# Reshaping a minibinder against a plant bHLH protein

Our target is a bHLH domain-containing protein from flowering plants (Mesangiospermae). Its binding site runs along helices, where leucines and isoleucines form a hydrophobic strip bordered by polar and charged side chains.

Here is the target sequence: MSSRRSRSRQQSGTSRITDDQITDLVSKLQQLLPELRNRRSDKVSAAKVLQETCNYIRNLNTEADDLSERLSELLATTDTAQAALIRSLLMQ

We start from this 88-residue minibinder with two helices: MADILEKILDPIISKKNILKQIKDIVKDLLADIKKKKDHHKNDEIYDVAEELESLADKALKKFNYLIIFLKIFLKKQKKNKKKKKKKN

Predicted structure:
């Protein structure tokens, strides 16, 4: 029933964050990001994958900023109370 | 105008969902590291993971605001179209 919930010492790297936990994280990130999934290197370090994920997200931050700027320009030519409210939310 | 905005909204929602999953994955790892603290504060993995969580959280907020904006704007555009039909 819940024997797995009892202390399975065999899988627990509990005394340290294990390579298995880091490998699992890297695998999850690679599955989410097609750009990382196509990397062939079996020995890609977890730090490298995390750094590349940071770069991906920095690019997303730039995309969001660019899109917000373009939408603000559209709102400046639109005379609606909703546009003014949306503009104020985007400028936080 | 509305057609273009709808085409923009789907990719933005997809990126927001990816950011949420990244943030959740990294938060779980960081919680495990902080619980043990027997590994190296100068471990590159720990430092990069903290940066990644911060970046993902920042991007997630921006994409959430964009989604709210686009949904409200699309709703208003559809109301205006309906208003014009009534006028005729």
């Amino acid at each position: 029933m819940s024997s797995r919930r009892s202390r399975s010492r065999q899988q627990s790297g509990t005394s340290r964050i294990t390579d298995d936990q880091i490998t699992d994280l890297v695998s999850k990130l690679q599955q989410l990001l097609p750009e990382l999934r196509n990397r062939r290197s079996d020995k890609v370090s977890a730090a490298k994958v995390l750094q590349e994920t940071c770069n991906y997200i920095r690019n997303l931050n730039t995309e969001a900023d660019d899109l917000s700027e373009r939408l603000s320009e559209l709102l400046a030519t639109t005379d609606t109370a909703q546009a003014a409210l949306i503009r104020s939310l985007l400028m936080q | 105008m509305a057609d273009i905005l709808e085409k923009i909204l789907d990719p933005i929602i997809s990126k927001k969902n990816i950011l949420k999953q990244i943030k959740d994955i990294v938060k779980d790892l960081l919680a495990d590291i902080k619980k043990k603290k027997d590994h190296h504060k100068n471990d590159e993995i720990y430092d990069v993971a903290e940066e990644l969580e911060s970046l993902a959280d920042k991007a997630l907020k921006k994409f959430n605001y964009l989604i709210i904006f686009l949904k409200i704007f699309l709703k208003k555009q559809k109301k205006n179209k309906k208003k014009k039909k009534k006028k005729n």

Everything we will see, structures and outcomes alike, is computed rather than measured. Each step makes one or two replacements in the baseline, the best binder so far, and only beneficial steps carry forward.

## Step 1: E44M

We begin on the binder's second helix, where Glu44 rests against target Ala47. Methionine here is predicted to be neutral. It finds no lasting partner, which suggests that the original contact contributes little.

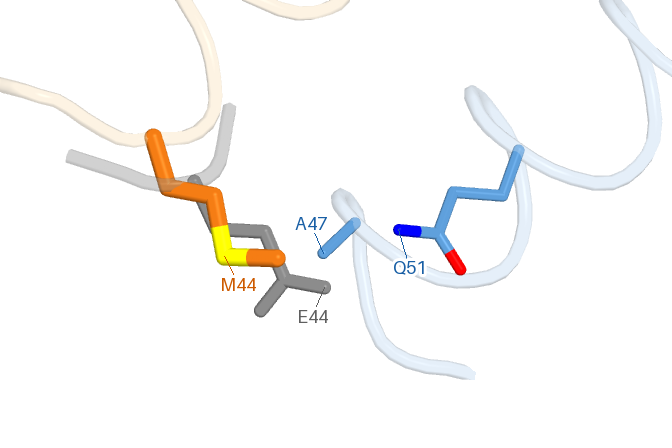
E44M beside target Ala47 and Gln51, with the old side chain gray, the new one orange and target residues blue. Only one of the repeated predictions is pictured each time, with dashes for its possible hydrogen bonds; the description keeps to bonds found in a majority of the models.

## Step 2: L19W + Q21L

On the first helix, binder Leu19 meets target Ile57 and Leu60, while binder Gln21 meets target Leu32. This pair of replacements is predicted to be strongly deleterious. The binder can no longer be placed reliably, so we have no new contacts to read. Tryptophan may be too bulky here, though neither replacement is tested alone.

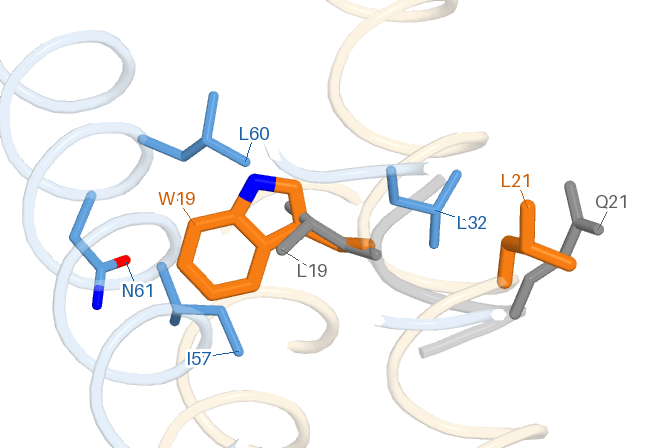
L19W + Q21L with target Leu32, Ile57, Leu60 and Asn61.

## Step 3: K15L + E51L

Binder Lys15 touches target Leu60 and forms a salt bridge with target Glu63; binder Glu51 pairs with target Arg58. Making both leucine is predicted to be deleterious. The leucines contact target Leu60 and Cys54 respectively, but both salt bridges disappear. Hydrophobic contact apparently fails to repay that loss.

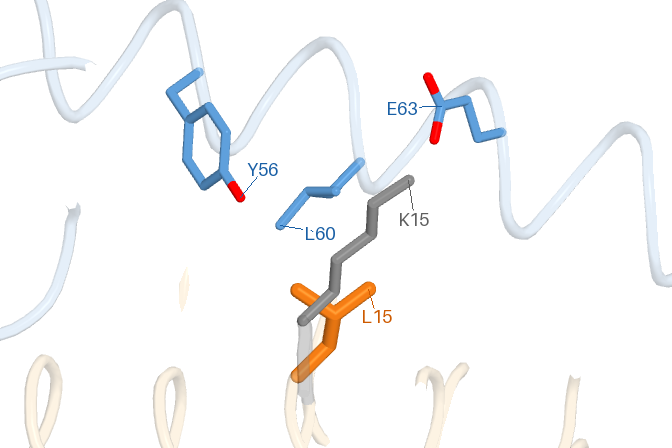
K15L near target Tyr56, Leu60 and Glu63.

## Step 4: K58R + A59F

Binder Lys58 and Ala59 only graze target Asn61, and the alanine also brushes target Ile57. The predicted effect is strongly deleterious. Arginine finds no steady partner, while phenylalanine presses against target Ile57 and Asn61, and binder Leu55 loses target Arg58. Perhaps the ring crowds the helices, but we cannot separate the two replacements.

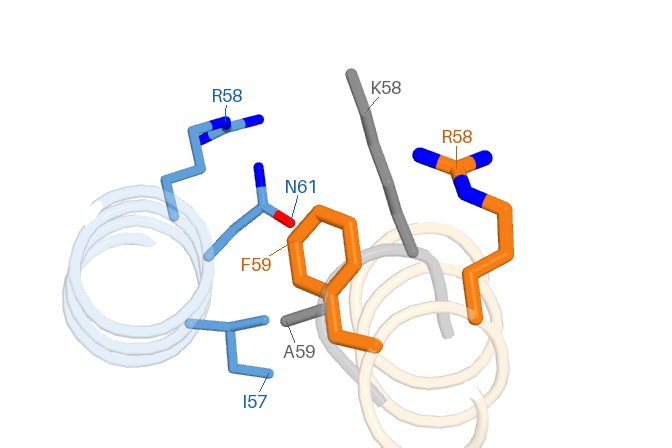
K58R + A59F facing target Ile57, Arg58 and Asn61.

## Step 5: L52I

Binder Leu52 sits in the hydrophobic core of the interface, against target Thr53, Cys54 and Ile57. Isoleucine is predicted to be beneficial, and it enters the baseline. It trades target Ile57 for Leu50 while keeping the other contacts, and binder Ile18 and Ile22 now reach target Tyr56. Notice that the size is unchanged: branching nearer the backbone probably just fits this surface better.

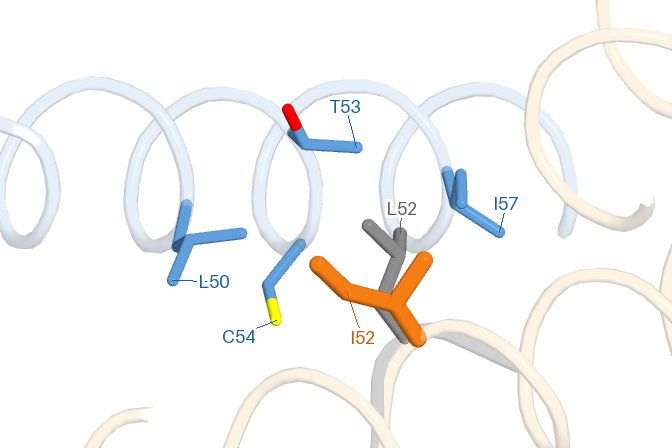
L52I among target Leu50, Thr53, Cys54 and Ile57.

## Step 6: L19A + F73H

Binder Leu19 lies against target Ile57 and Leu60, and binder Phe73, late in the second helix, against target Ile86. The prediction is neutral, so the baseline stands. Alanine only skims target Ile57, while histidine hydrogen-bonds to target Gln82. Either both large side chains are dispensable, or the new bond offsets the lost packing.

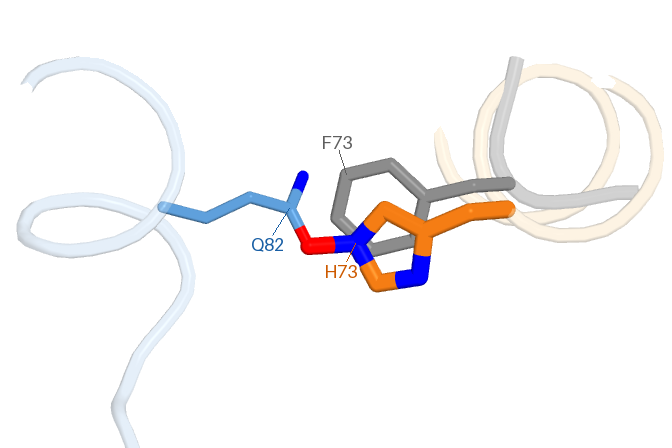
F73H near target Gln82, with the old binder laid onto the new pose.

## Step 7: L55I + A59S

Binder Leu55 covers target Cys54, Ile57 and Arg58, with a backbone hydrogen bond to target Asn61. Binder Ala59 lightly touches target Ile57 and Asn61. Together, the replacements are predicted to be neutral. Isoleucine retains target Cys54 and Ile57, and serine makes only glancing contacts, so these modest changes in shape seem tolerable.

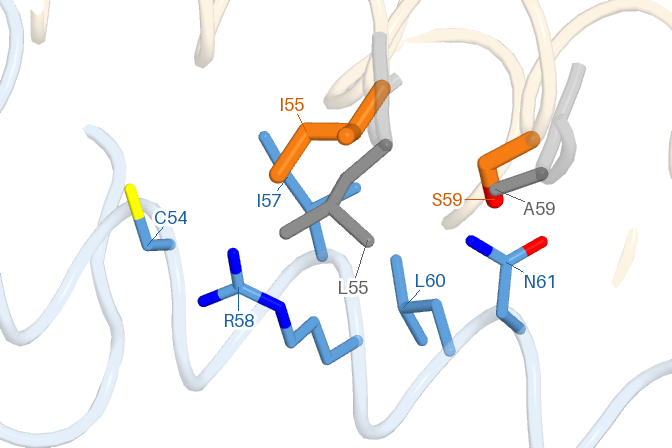
L55I + A59S with target Cys54, Ile57, Arg58, Leu60 and Asn61.

## Step 8: L55A + F63M

Again we replace binder Leu55, over target Cys54, Ile57 and Arg58, now along with binder Phe63, which contacts target Leu60 and Ala64. This combination is predicted to be deleterious. Alanine scarcely reaches the target, methionine keeps only target Leu60, and binder Glu51 loses its salt bridge. Thinner packing is a plausible cause, with each replacement's share unknown.

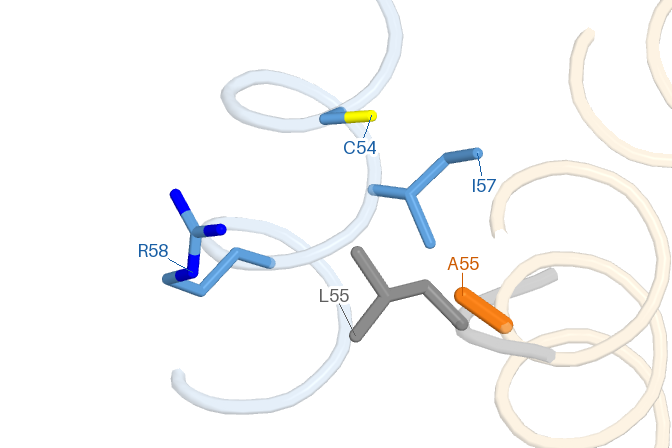
L55A opposite target Cys54, Ile57 and Arg58.

## Step 9: I25S

Back on the first helix, binder Ile25 nestles against target Leu25, Lys28 and Leu29. Serine comes out neutral in the prediction. It makes only faint contact, but binder Val26 picks up target Leu25, so a hydrophobic neighbor may be compensating.

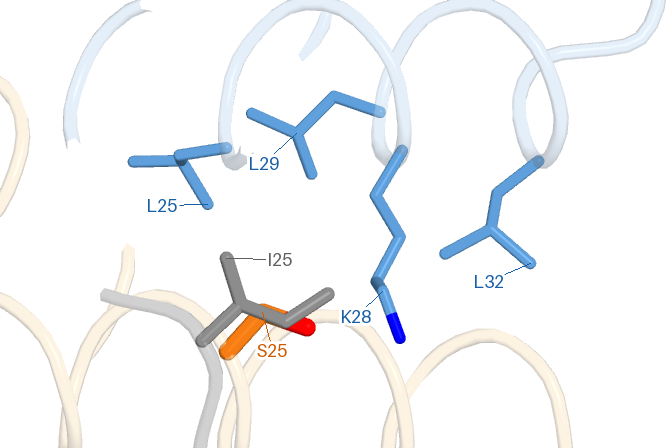
I25S beside target Leu25, Lys28, Leu29 and Leu32.

## Step 10: K58E

What happens if we reverse the charge of binder Lys58, which just brushes target Asn61? The replacement is predicted to be neutral. Glutamate sits more closely against that uncharged asparagine, and the sign of the charge appears to matter little.

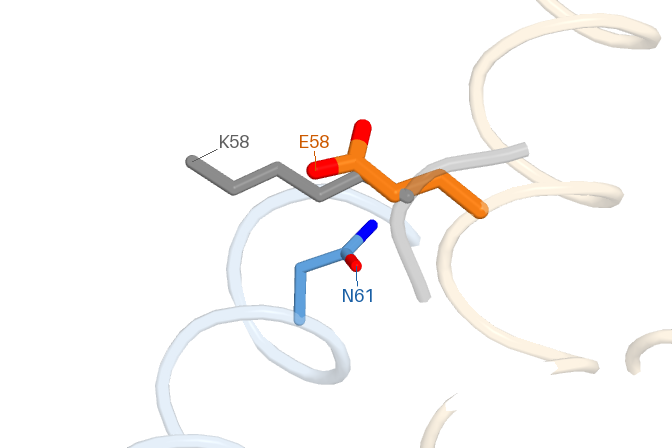
K58E next to target Asn61.

## Step 11: Q21I + I22L

Binder Gln21 touches target Leu32, and binder Ile22 spans target Leu29, Thr53, Tyr56 and Ile57. We get a neutral prediction. Both new side chains contact target Leu32, and the leucine retains target Tyr56 and Ile57, while binder Val26 takes up target Leu29. Hydrophobic packing seems simply to be redistributed.

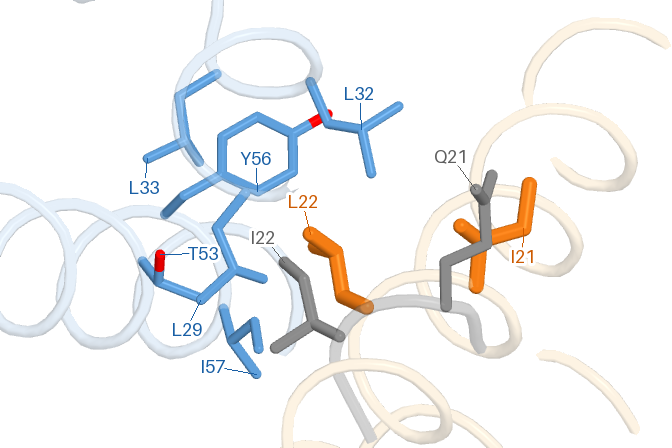
Q21I + I22L with target Leu29, Leu32, Leu33, Thr53, Tyr56 and Ile57.

## Step 12: K15T

Binder Lys15 lies along target Leu60 and Glu63, forming a salt bridge with the latter. Threonine is predicted to be deleterious. It keeps the leucine contact but loses the glutamate, and binder Ile18 and Ile22 slip off target Tyr56. Read alongside step 3, this single replacement suggests that lysine's reach and positive charge matter here.

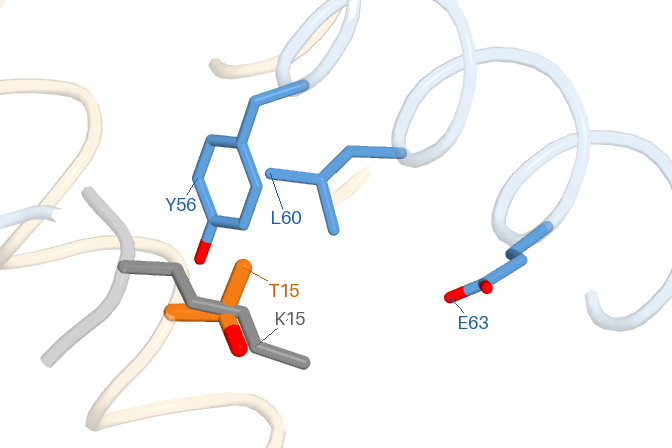
K15T near target Tyr56, Leu60 and Glu63.

## Step 13: L55H

Now binder Leu55 changes alone, at its seat on target Cys54, Ile57 and Arg58. For histidine, the predicted effect is neutral. It only grazes target Ile57 and Asn61, while the binder's loop gains contacts with target Arg16 and Ile17. Those gains may compensate, or this leucine may be dispensable, which would point toward F63M in step 8.

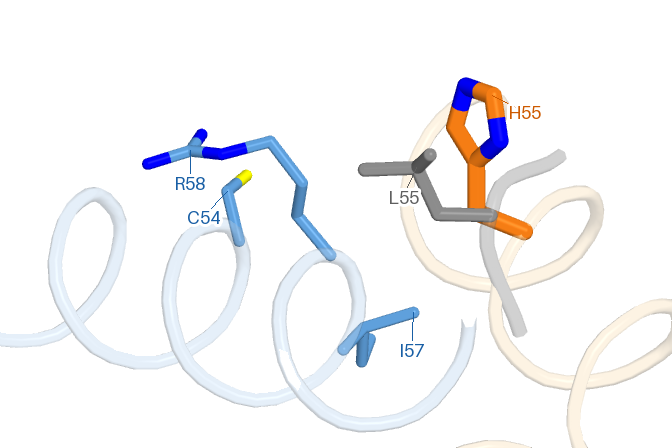
L55H opposite target Cys54, Ile57 and Arg58.

## Step 14: I22T + F63N

Binder Ile22 contacts target Leu29, Thr53, Tyr56 and Ile57, and binder Phe63 covers target Leu60 and Ala64. The smaller, polar pair is predicted to be deleterious. Threonine holds only target Leu29, and asparagine hardly reaches target Ala64. The strip probably needs hydrophobic bulk at one or both positions.

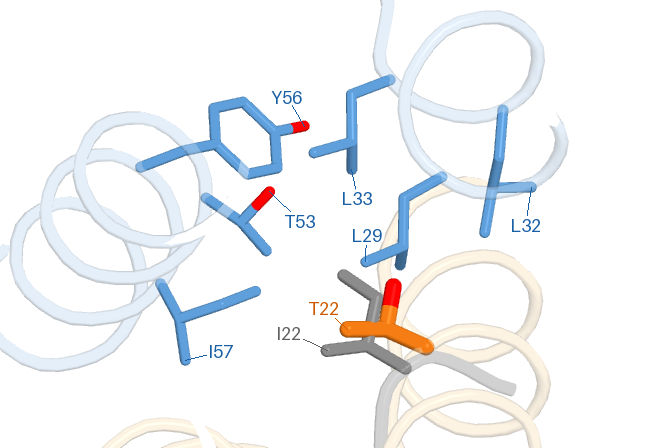
I22T among target Leu29, Leu32, Leu33, Thr53, Tyr56 and Ile57.

## Step 15: K76R

Just beyond the second helix, binder Lys76 leans on target Gln82. Arginine is predicted to be neutral. It preserves both the charge and the contact, which likely explains why.

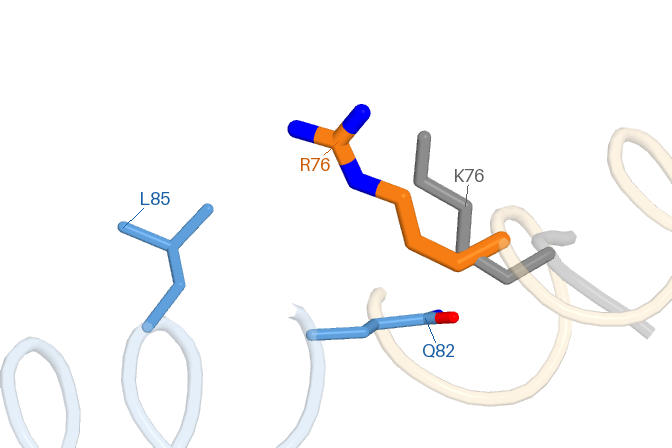
K76R beside target Gln82 and Leu85.

## Step 16: L5I + K36G

Binder Leu5, early in the first helix, has no stable target partner, and Lys36 in the binder's loop skims target Ile17. The step is neutral by prediction. Neither new residue engages the target, and binder Asp32 loses its hydrogen bond to target Gln21, apparently at little cost.

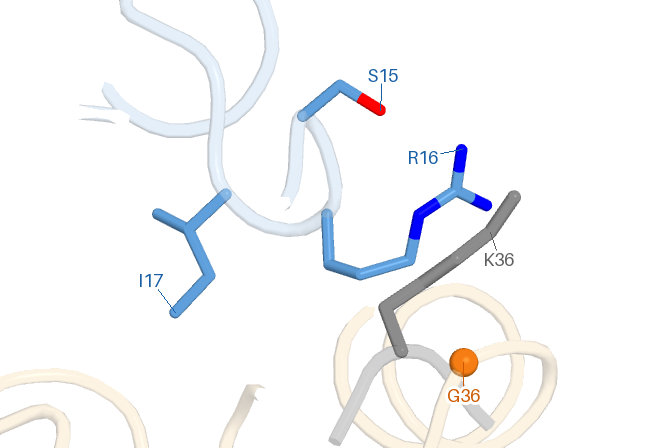
K36G near target Ser15, Arg16 and Ile17.

## Step 17: I72L

Toward the end of the second helix, binder Ile72 touches target Ile86. Switching to leucine is predicted to be neutral. The contact disappears, so it is probably peripheral.

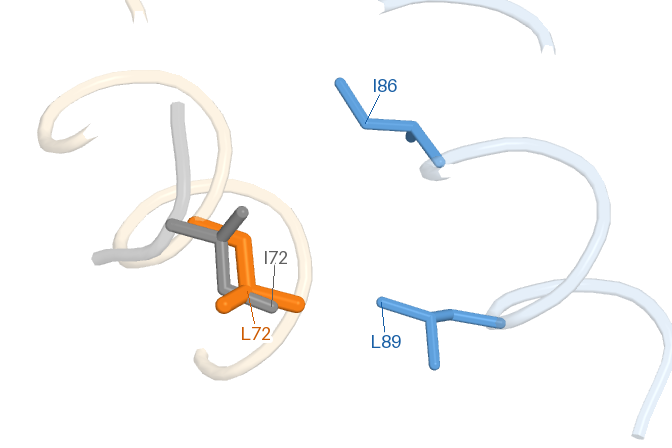
I72L with target Ile86 and Leu89.

## Step 18: V48L + F69Q

Near opposite ends of the second helix, binder Val48 touches target Leu50, and binder Phe69 meets target Leu71, Leu75, Ile86 and Leu90. This pair is predicted to be beneficial, and both join the baseline. The longer leucine reaches target Ala47, Leu50 and Gln51, whereas glutamine keeps only target Leu71. Fuller packing at position 48 is a reasonable explanation, but neither replacement is isolated, so the credit belongs to the pair.

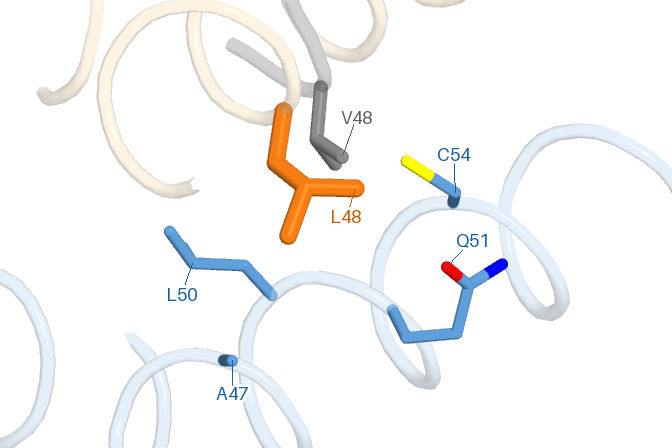
V48L among target Ala47, Leu50, Gln51 and Cys54.

## Step 19: D32S + K76P

Binder Asp32, on the first helix, hydrogen-bonds to target Gln21, while binder Lys76 has no steady partner in this baseline. The predicted effect is beneficial, and we keep both replacements. The pose shifts: serine settles against target Ile22, as does binder Leu29, and binder Val26 gains target Leu29. Proline makes no lasting contact. A small, uncharged residue may let the helix approach this hydrophobic patch, although an indirect effect of proline remains possible.

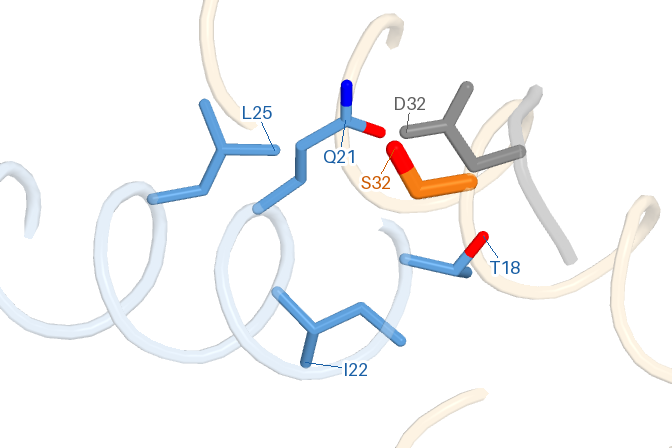
D32S near target Thr18, Gln21, Ile22 and Leu25, with the old binder laid onto the new pose.

## The resulting binder: D32S + V48L + L52I + F69Q + K76P

Our best design combines steps 5, 18 and 19. Relative to the start, these replacements are predicted to be strongly beneficial, and the interface is modelled with confidence.

Here is its sequence: MADILEKILDPIISKKNILKQIKDIVKDLLASIKKKKDHHKNDEIYDLAEEIESLADKALKKFNYLIIQLKIFLKPQKKNKKKKKKKN

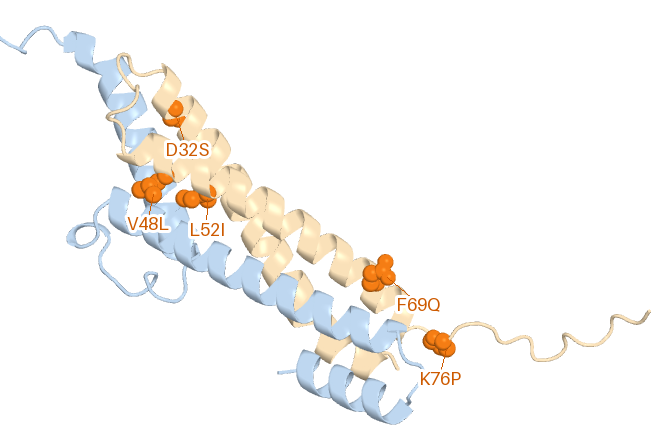
The whole final complex, with the target pale blue, the binder pale orange and side chains that differ from the start as orange spheres.

So what does this target want? The predictions favor a well-fitted hydrophobic face across both binder helices. The clearest case is isoleucine at binder position 52, against target Leu50, Thr53 and Cys54. They also favor keeping an aliphatic side chain at binder position 22 and phenylalanine at 63, though that evidence comes from paired replacements. Likewise, binder Leu48 with Gln69, and Ser32 with Pro76, are supported only as pairs.

At the polar border, the predictions favor binder Lys15 opposite target Glu63. In the final model, binder Glu51 and Lys62 also form salt bridges, with target Arg58 and Asp65, but their individual worth is untested. Binder positions 25, 44, 55, 58 and 72 each tolerate a single replacement.

What should we avoid? The predictions disfavor removing the charge at binder position 15 or making 22 and 63 small and polar together. They also counsel caution with large aromatic rings at binder positions 19 and 59, each part of a strongly deleterious pair. On this surface, a side chain's fit appears to count for more than its size.